# Substitutions in a minibinder against methionine aminopeptidase

The target was methionine aminopeptidase.

Target sequence: MQSSQPSKLKITAMRRGGRILAQIRDELARRTVVGTTFEEIESWAQKLLREHHVSASFSTVPGYSWATCIMLNDALCHGIPQNGVVSNGDLVTIDVGLLSDGYHLDTTVSFAVGDATAKVREFLAIGKKSLQAAIAKVKPGVSVYTISKAMEKVLDAHGFGVVYQLTGHGIGVQLHMDPSIPVAADKADKRILLSAGQTVAIEVMYTAGNPELMVDSDEWTYRTKDGSLAGMFEETVLVTDTGHEVLTKSL

Starting binder sequence: MTLEEAFKNPKLAEEFEKYFDEKYGKAYRNGMTLEEVVKSKKYLKYLPYIKYALKQFLKERAKR

This is the structural model for those sequences.
């Protein structure tokens, strides 16, 4: 077994980075109201990252130069944080990541702004429940299949679309590392087991209708092909010696 | 040039995949070729990254 010194340094760094990122995510969501522009949200994120002496994780991705991805309503991921404004009743998704002490952290929240309907509130509540069900399975020796199945089962029970084209991922020294952790459970993933000390970004990605996606003319933003609501919740999770620790948990 | 056009040229495709691996590593391939990733419905997240990388590869190749 390798010395635990590098593993200990990683875990310490990612715990610190995770607390910072959770604070940033929650502050961005709190500030976002009717009339907020995408540029304002991105500017707040950049300032908050600077104030904590950390850098934007997403600007390390090939071809991406921002700290956040911002999505409205039927947009699911990779929304460019430009040329948008939040309207009354919008479902807003903010994905934000940081790089601290050589380690990446990643988190996403979906929330309603203004006068949200009961249907939108239920949609959001079920996405949160789906992610929580997946996280609850995390422990040494758990398969990726078991994690995915926990998410999928909750979504299926409520008739929501299970996104199959995108996945969660390992995270640490790089933003995207093995293993891929899909929402749509894949039996081949029964062979992929998590170990103590691993860190993963678990992402629930789901729709109010059909899960088929299309890409916008910007060649980055993915949205539902049928125009139904899309949602995403994501946390960075550490596999501990006996269970798990959510590194990006709200304080 | 599109990814589809690049992959129809075996020599260019091989050079591009080598470039991609050297610059970005193999994590985005998940054990597949870049062409297989691009054609897969399961890995859409990586498509913009690979498109960007092709543009950079061709730009750098043209400077030679």

All structures were computed models of target and binder, and all binding outcomes were predictions drawn from them, not measurements.

## Design 1: L44V

For binding to the target, L44V was predicted to be detrimental. In helix 4, binder L44 had rested against the target's Q165 and Y222, hydrogen bonding to both through its backbone. The variant could not be placed reliably. Valine, shorter and branched near the backbone, may have fitted less well. The starting binder remained the template.

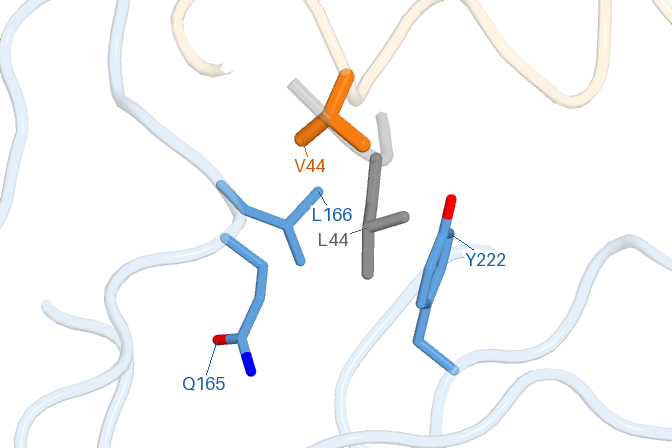
L44V, with the old side chain in gray, the new one in orange, and target Q165, L166 and Y222 in blue. Dashes in these pictures mark polar contacts in a single prediction; the description keeps to bonds found in a majority of the models.

## Design 2: Y19F/Y49H

The predicted effect of Y19F/Y49H on affinity was detrimental. Binder Y19, in helix 2, had no consistent contact, whereas Y49, in helix 4, had lain among target V61, P62, H78, H176 and W220. The variant's position was uncertain. Shrinking that ring was a plausible cause, but the substitutions were not tested separately.

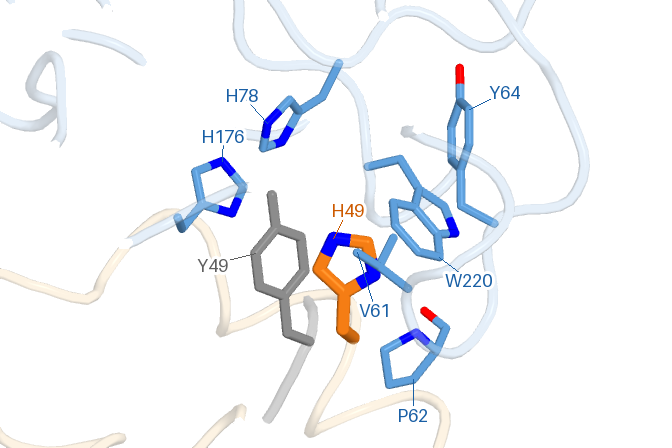
Y49H among target V61, P62, H78, H176 and W220.

## Design 3: K42R

In the K42R variant, predicted recognition of the target was greatly improved. The binder's loop lysine had formed a salt bridge with target D186. Arginine kept it, added another with target D189, hydrogen bonded to S180 and lay against T167 and P182, probably because its broad guanidinium group can engage several partners. Elsewhere, the backbones of binder A27 and N30 gained hydrogen bonds to target D178, and binder Y28 met target M177. This design became the template.

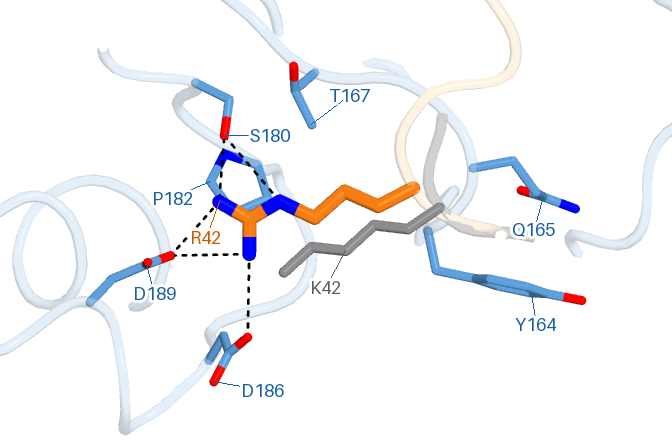
K42R with target T167, S180, P182, D186 and D189.

## Design 4: N30R

N30R was expected to make the binder hold the target about as well as before. Arginine at this loop position kept the backbone hydrogen bond to target D178 and added hydrogen bonds to S180 and a salt bridge with D189. The cost of immobilizing and desolvating a long, charged side chain may have offset these gains. It was not carried forward.

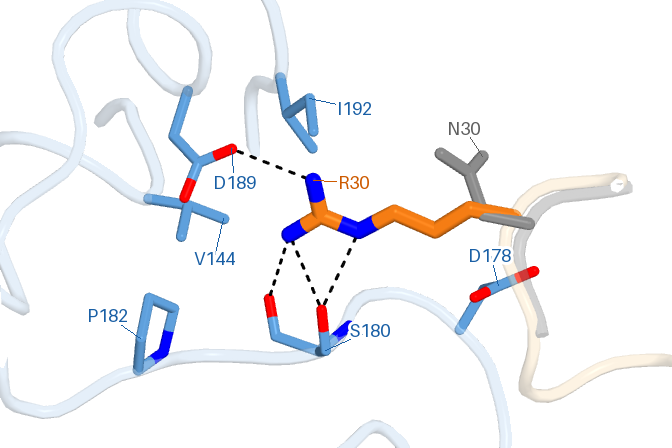
N30R near target D178, S180 and D189.

## Design 5: Y24M/L47F

The Y24M/L47F variant showed much poorer predicted binding. Binder Y24, in helix 2, had leaned on target P62, while binder L47, in helix 4, had only grazed target Y222. No dependable arrangement emerged for the variant. Either losing an aromatic ring against proline or adding bulk at position 47 could have been responsible.

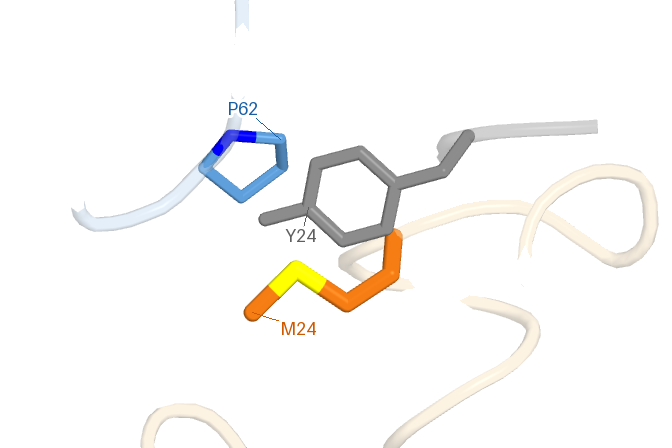
Y24M beside target P62.

## Design 6: Y43L

For modeled binding, Y43L was beneficial. The binder's loop tyrosine had touched and hydrogen bonded to target S180, whereas leucine merely brushed Q165, T167 and S180. Binder A27 gained contact with target M177, and binder R42 lost its bond to target S180. These contacts did not clearly explain the improvement. Y43L joined K42R in the template.

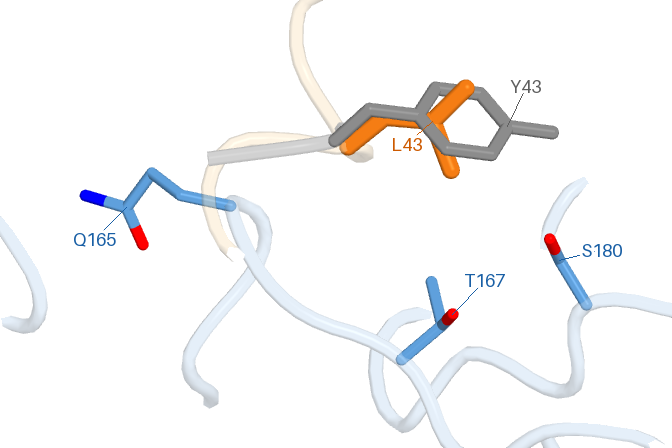
Y43L with target Q165, T167 and S180.

## Design 7: A27I

The computed effect of A27I on affinity was detrimental. The binder's loop alanine had touched target M177 and shared a backbone hydrogen bond with D178. Isoleucine kept neither, and binder Y28 shifted from target H176 toward D178, P179 and S180. The bulky, branched side chain probably prevented the loop's close approach.

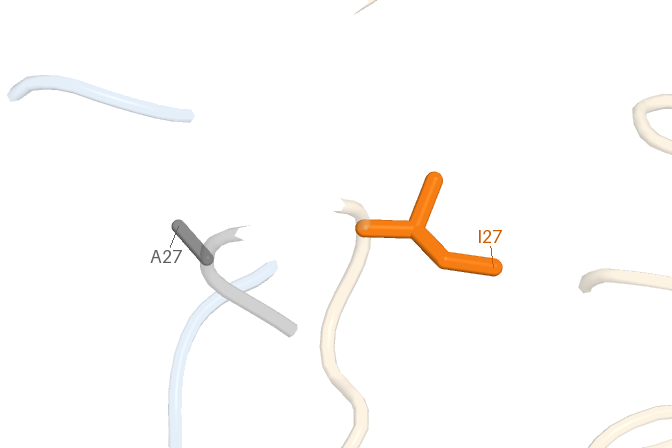
A27I, with the old binder superimposed on the new pose.

## Design 8: Y28F/K55R

In the Y28F/K55R variant, predicted recognition was far poorer than in the template. Binder loop residue 28 stayed against target H176 but lost M177. Binder residue 55, in helix 4, skimmed target E219 as either lysine or arginine. Such modest changes hardly explained so large a decline, and neither substitution could be blamed alone.

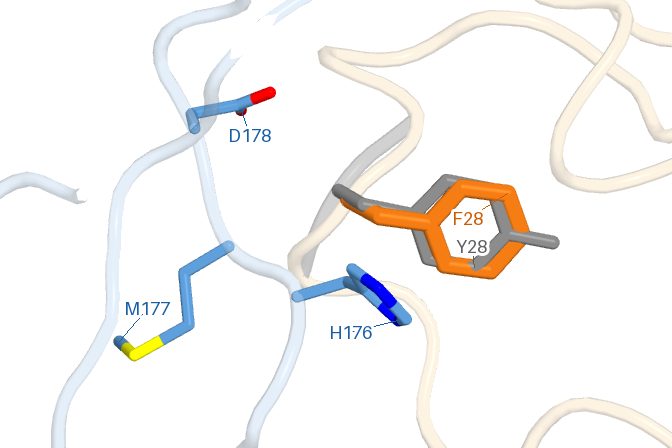
Y28F beside target H176, M177 and D178.

## Design 9: K45E

K45E was predicted to make the binder hold the target far more weakly. In helix 4, binder K45 had formed a salt bridge with target E203 and a hydrogen bond to the T167 backbone. Glutamate lost both, and binder R42 and P48 also gave up contacts. Placing a negative charge near target E203 presumably turned attraction into repulsion.

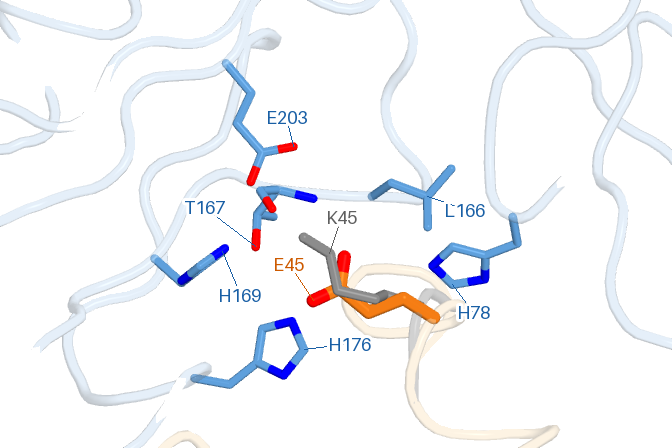
K45E among target H78, L166, T167, H176 and E203.

## Design 10: Y49L

The Y49L variant showed much poorer computed binding. The helix 4 tyrosine had nestled among target V61, P62, H78, H176 and W220, with a hydrogen bond to H78. With leucine, the binder found no convincing placement. The site appeared to need a large, flat ring more than hydrophobicity alone.

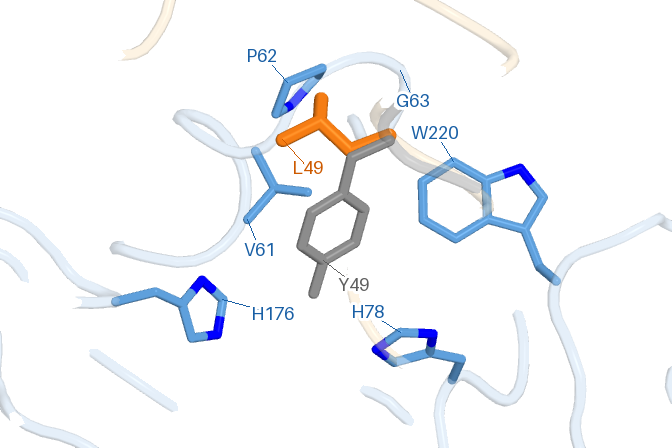
Y49L, superimposed on the earlier design's pose, with target V61, P62, H78, H176 and W220.

## Design 11: Y28K

For predicted binding, Y28K was strongly detrimental. The binder's loop tyrosine had covered target H176 and M177, but lysine only grazed Q174 and D178. Neighboring binder A27 also lost its hold on target M177 and D178. A flexible, charged chain seemed unable to seat this loop as a ring had.

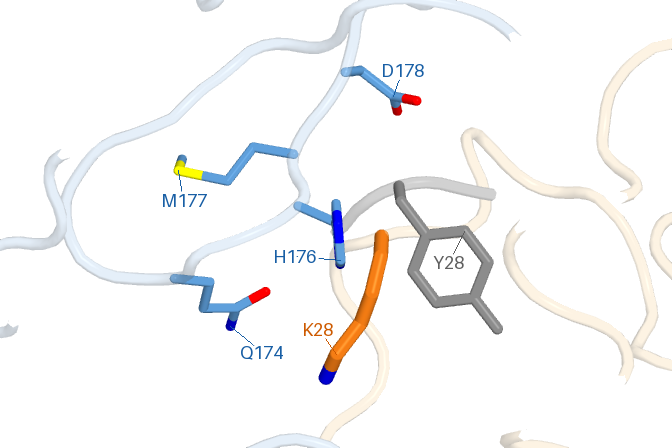
Y28K with target Q174, H176, M177 and D178.

## Design 12: N30R/R42N

The expected effect of N30R/R42N on affinity was severely detrimental. Of these binder loop residues, N30 had bonded to target D178 through its backbone, and R42 had paired with target D186 and D189. The variant's binding mode was unresolved. Since N30R had been neutral on an earlier template, the likelier cause was the short, uncharged asparagine at position 42.

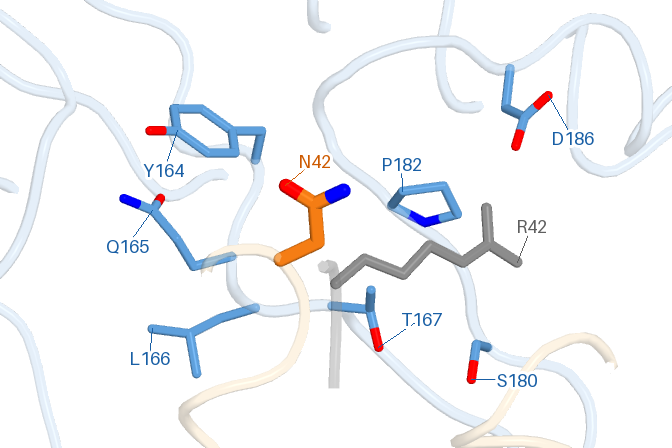
R42N near target T167, S180, P182 and D186.

## Design 13: A27G/Y28F

In the A27G/Y28F variant, modeled recognition was improved over the template. In the binder loop, G27 gave up contact with target M177 but kept the backbone bond to D178, while binder F28 still covered target H176 and M177. Binder Y24 gained contact with target V61 and a hydrogen bond to the P62 backbone, although binder Y49 lost target P62 and H78. Glycine's flexibility may have helped the ring settle. Both substitutions entered the template.

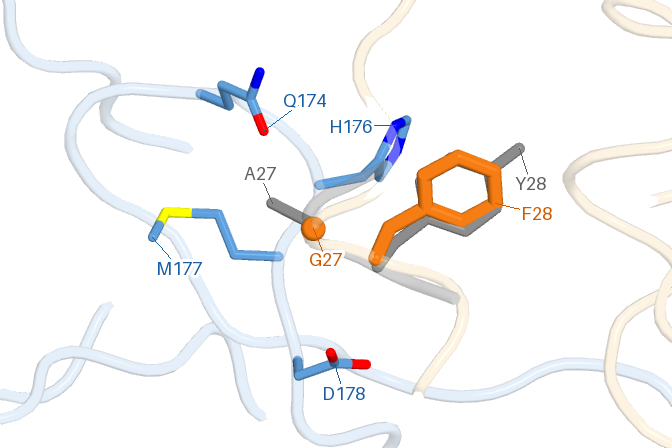
A27G/Y28F with target Q174, H176, M177 and D178.

## Design 14: K23S

K23S was predicted to make the binder grip the target less well. In helix 2, binder K23 had scarcely reached target P62, and serine made no lasting contact. Adjacent binder Y24 exchanged its hydrogen bond to the target's P62 backbone for one to H176. The effect may have been indirect, since serine supports helices less well than lysine.

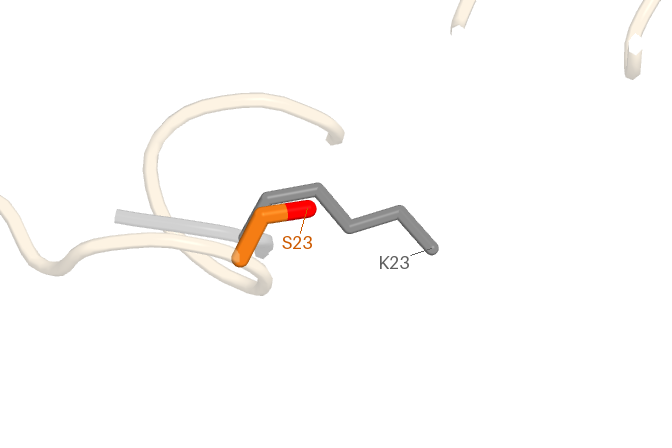
The binder's K23S substitution in close-up.

## Design 15: F28Y

The F28Y variant showed poorer predicted binding. Either ring at this loop position lay against target H176 and M177. However, binder Y24 lost its contact with target V61 and its bond to P62, while binder Y49 regained target P62 and H78. This reversal isolated position 28: alongside G27, phenylalanine was favored, perhaps because the hydroxyl altered how the binder sat.

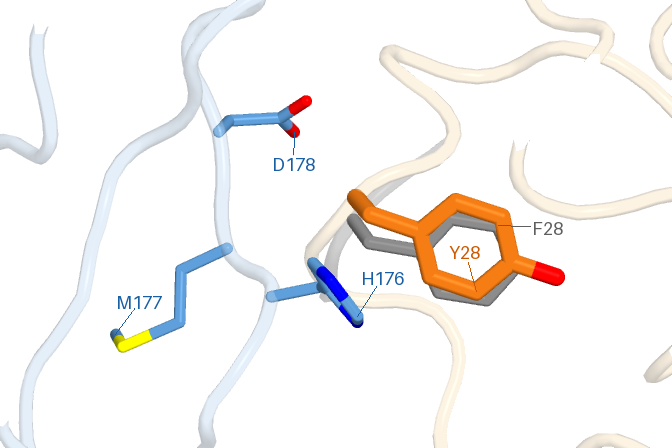
F28Y beside target H176, M177 and D178.

## Design 16: L43K

For computed binding, L43K was highly detrimental. The binder's loop leucine had made only glancing contacts, and lysine added a hydrogen bond to target S180. Yet binder F28 lost target M177, and binder Y24 lost target V61 and its bond to P62. Both tyrosine and lysine had bonded to target S180 and fared worse than leucine, suggesting that this bond came at a cost elsewhere.

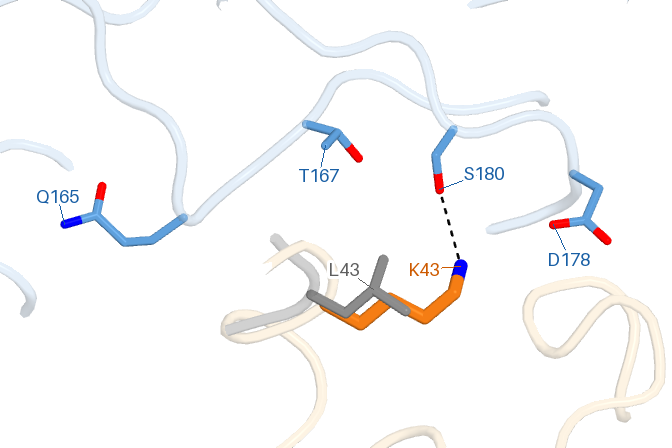
L43K with target Q165, T167, D178 and S180.

## Design 17: Y52R

The predicted effect of Y52R on affinity was strongly detrimental. In helix 4, binder Y52 had rested on target P62 and G63. Arginine exchanged target P62 for W220, and binder Y24 lost its hydrogen bond to target P62. Despite gains elsewhere, a charged chain apparently suited this proline and glycine surface less well than a ring.

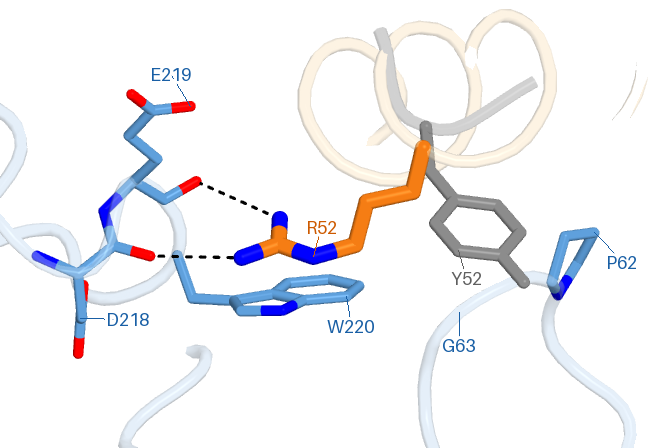
Y52R near target P62, G63 and W220.

## The final design and the target's preferences

Design 13 was the best overall. It carried A27G/Y28F/K42R/Y43L and was predicted to bind far better than the starting binder, through a confidently modeled interface.

Final binder sequence: MTLEEAFKNPKLAEEFEKYFDEKYGKGFRNGMTLEEVVKSKRLLKYLPYIKYALKQFLKERAKR

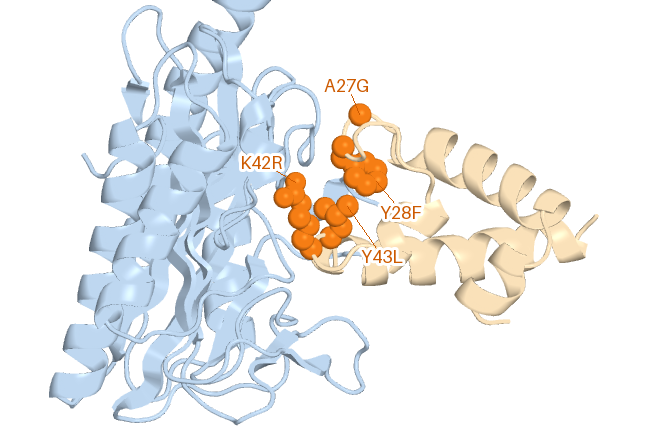
The final complex, with the target in pale blue, the binder in pale orange and the side chains changed from the start as orange spheres.

The predictions favored positive charges facing the target's acidic residues: binder R42 against target D186 and D189, and binder K45 against target E203. They also favored aromatic rings, with binder Y24, Y49 and Y52 around the target's V61 to G63 loop and binder F28 on target H176 and M177. Binder Y46 and P48 added packing but were never varied.

Backbone hydrogen bonds tied binder positions 27 and 30 to target D178, and binder position 44 to target Q165. The models preferred a small residue at binder position 27, glycine paired with F28 doing best, along with leucine at 43 and 44 and lysine over serine at 23. They argued against branching near the backbone at 27 or 44, positive charge at 28, 43 or 52, negative charge at 45, and losing the ring at 49. Extra polar contacts alone did not ensure better predicted binding.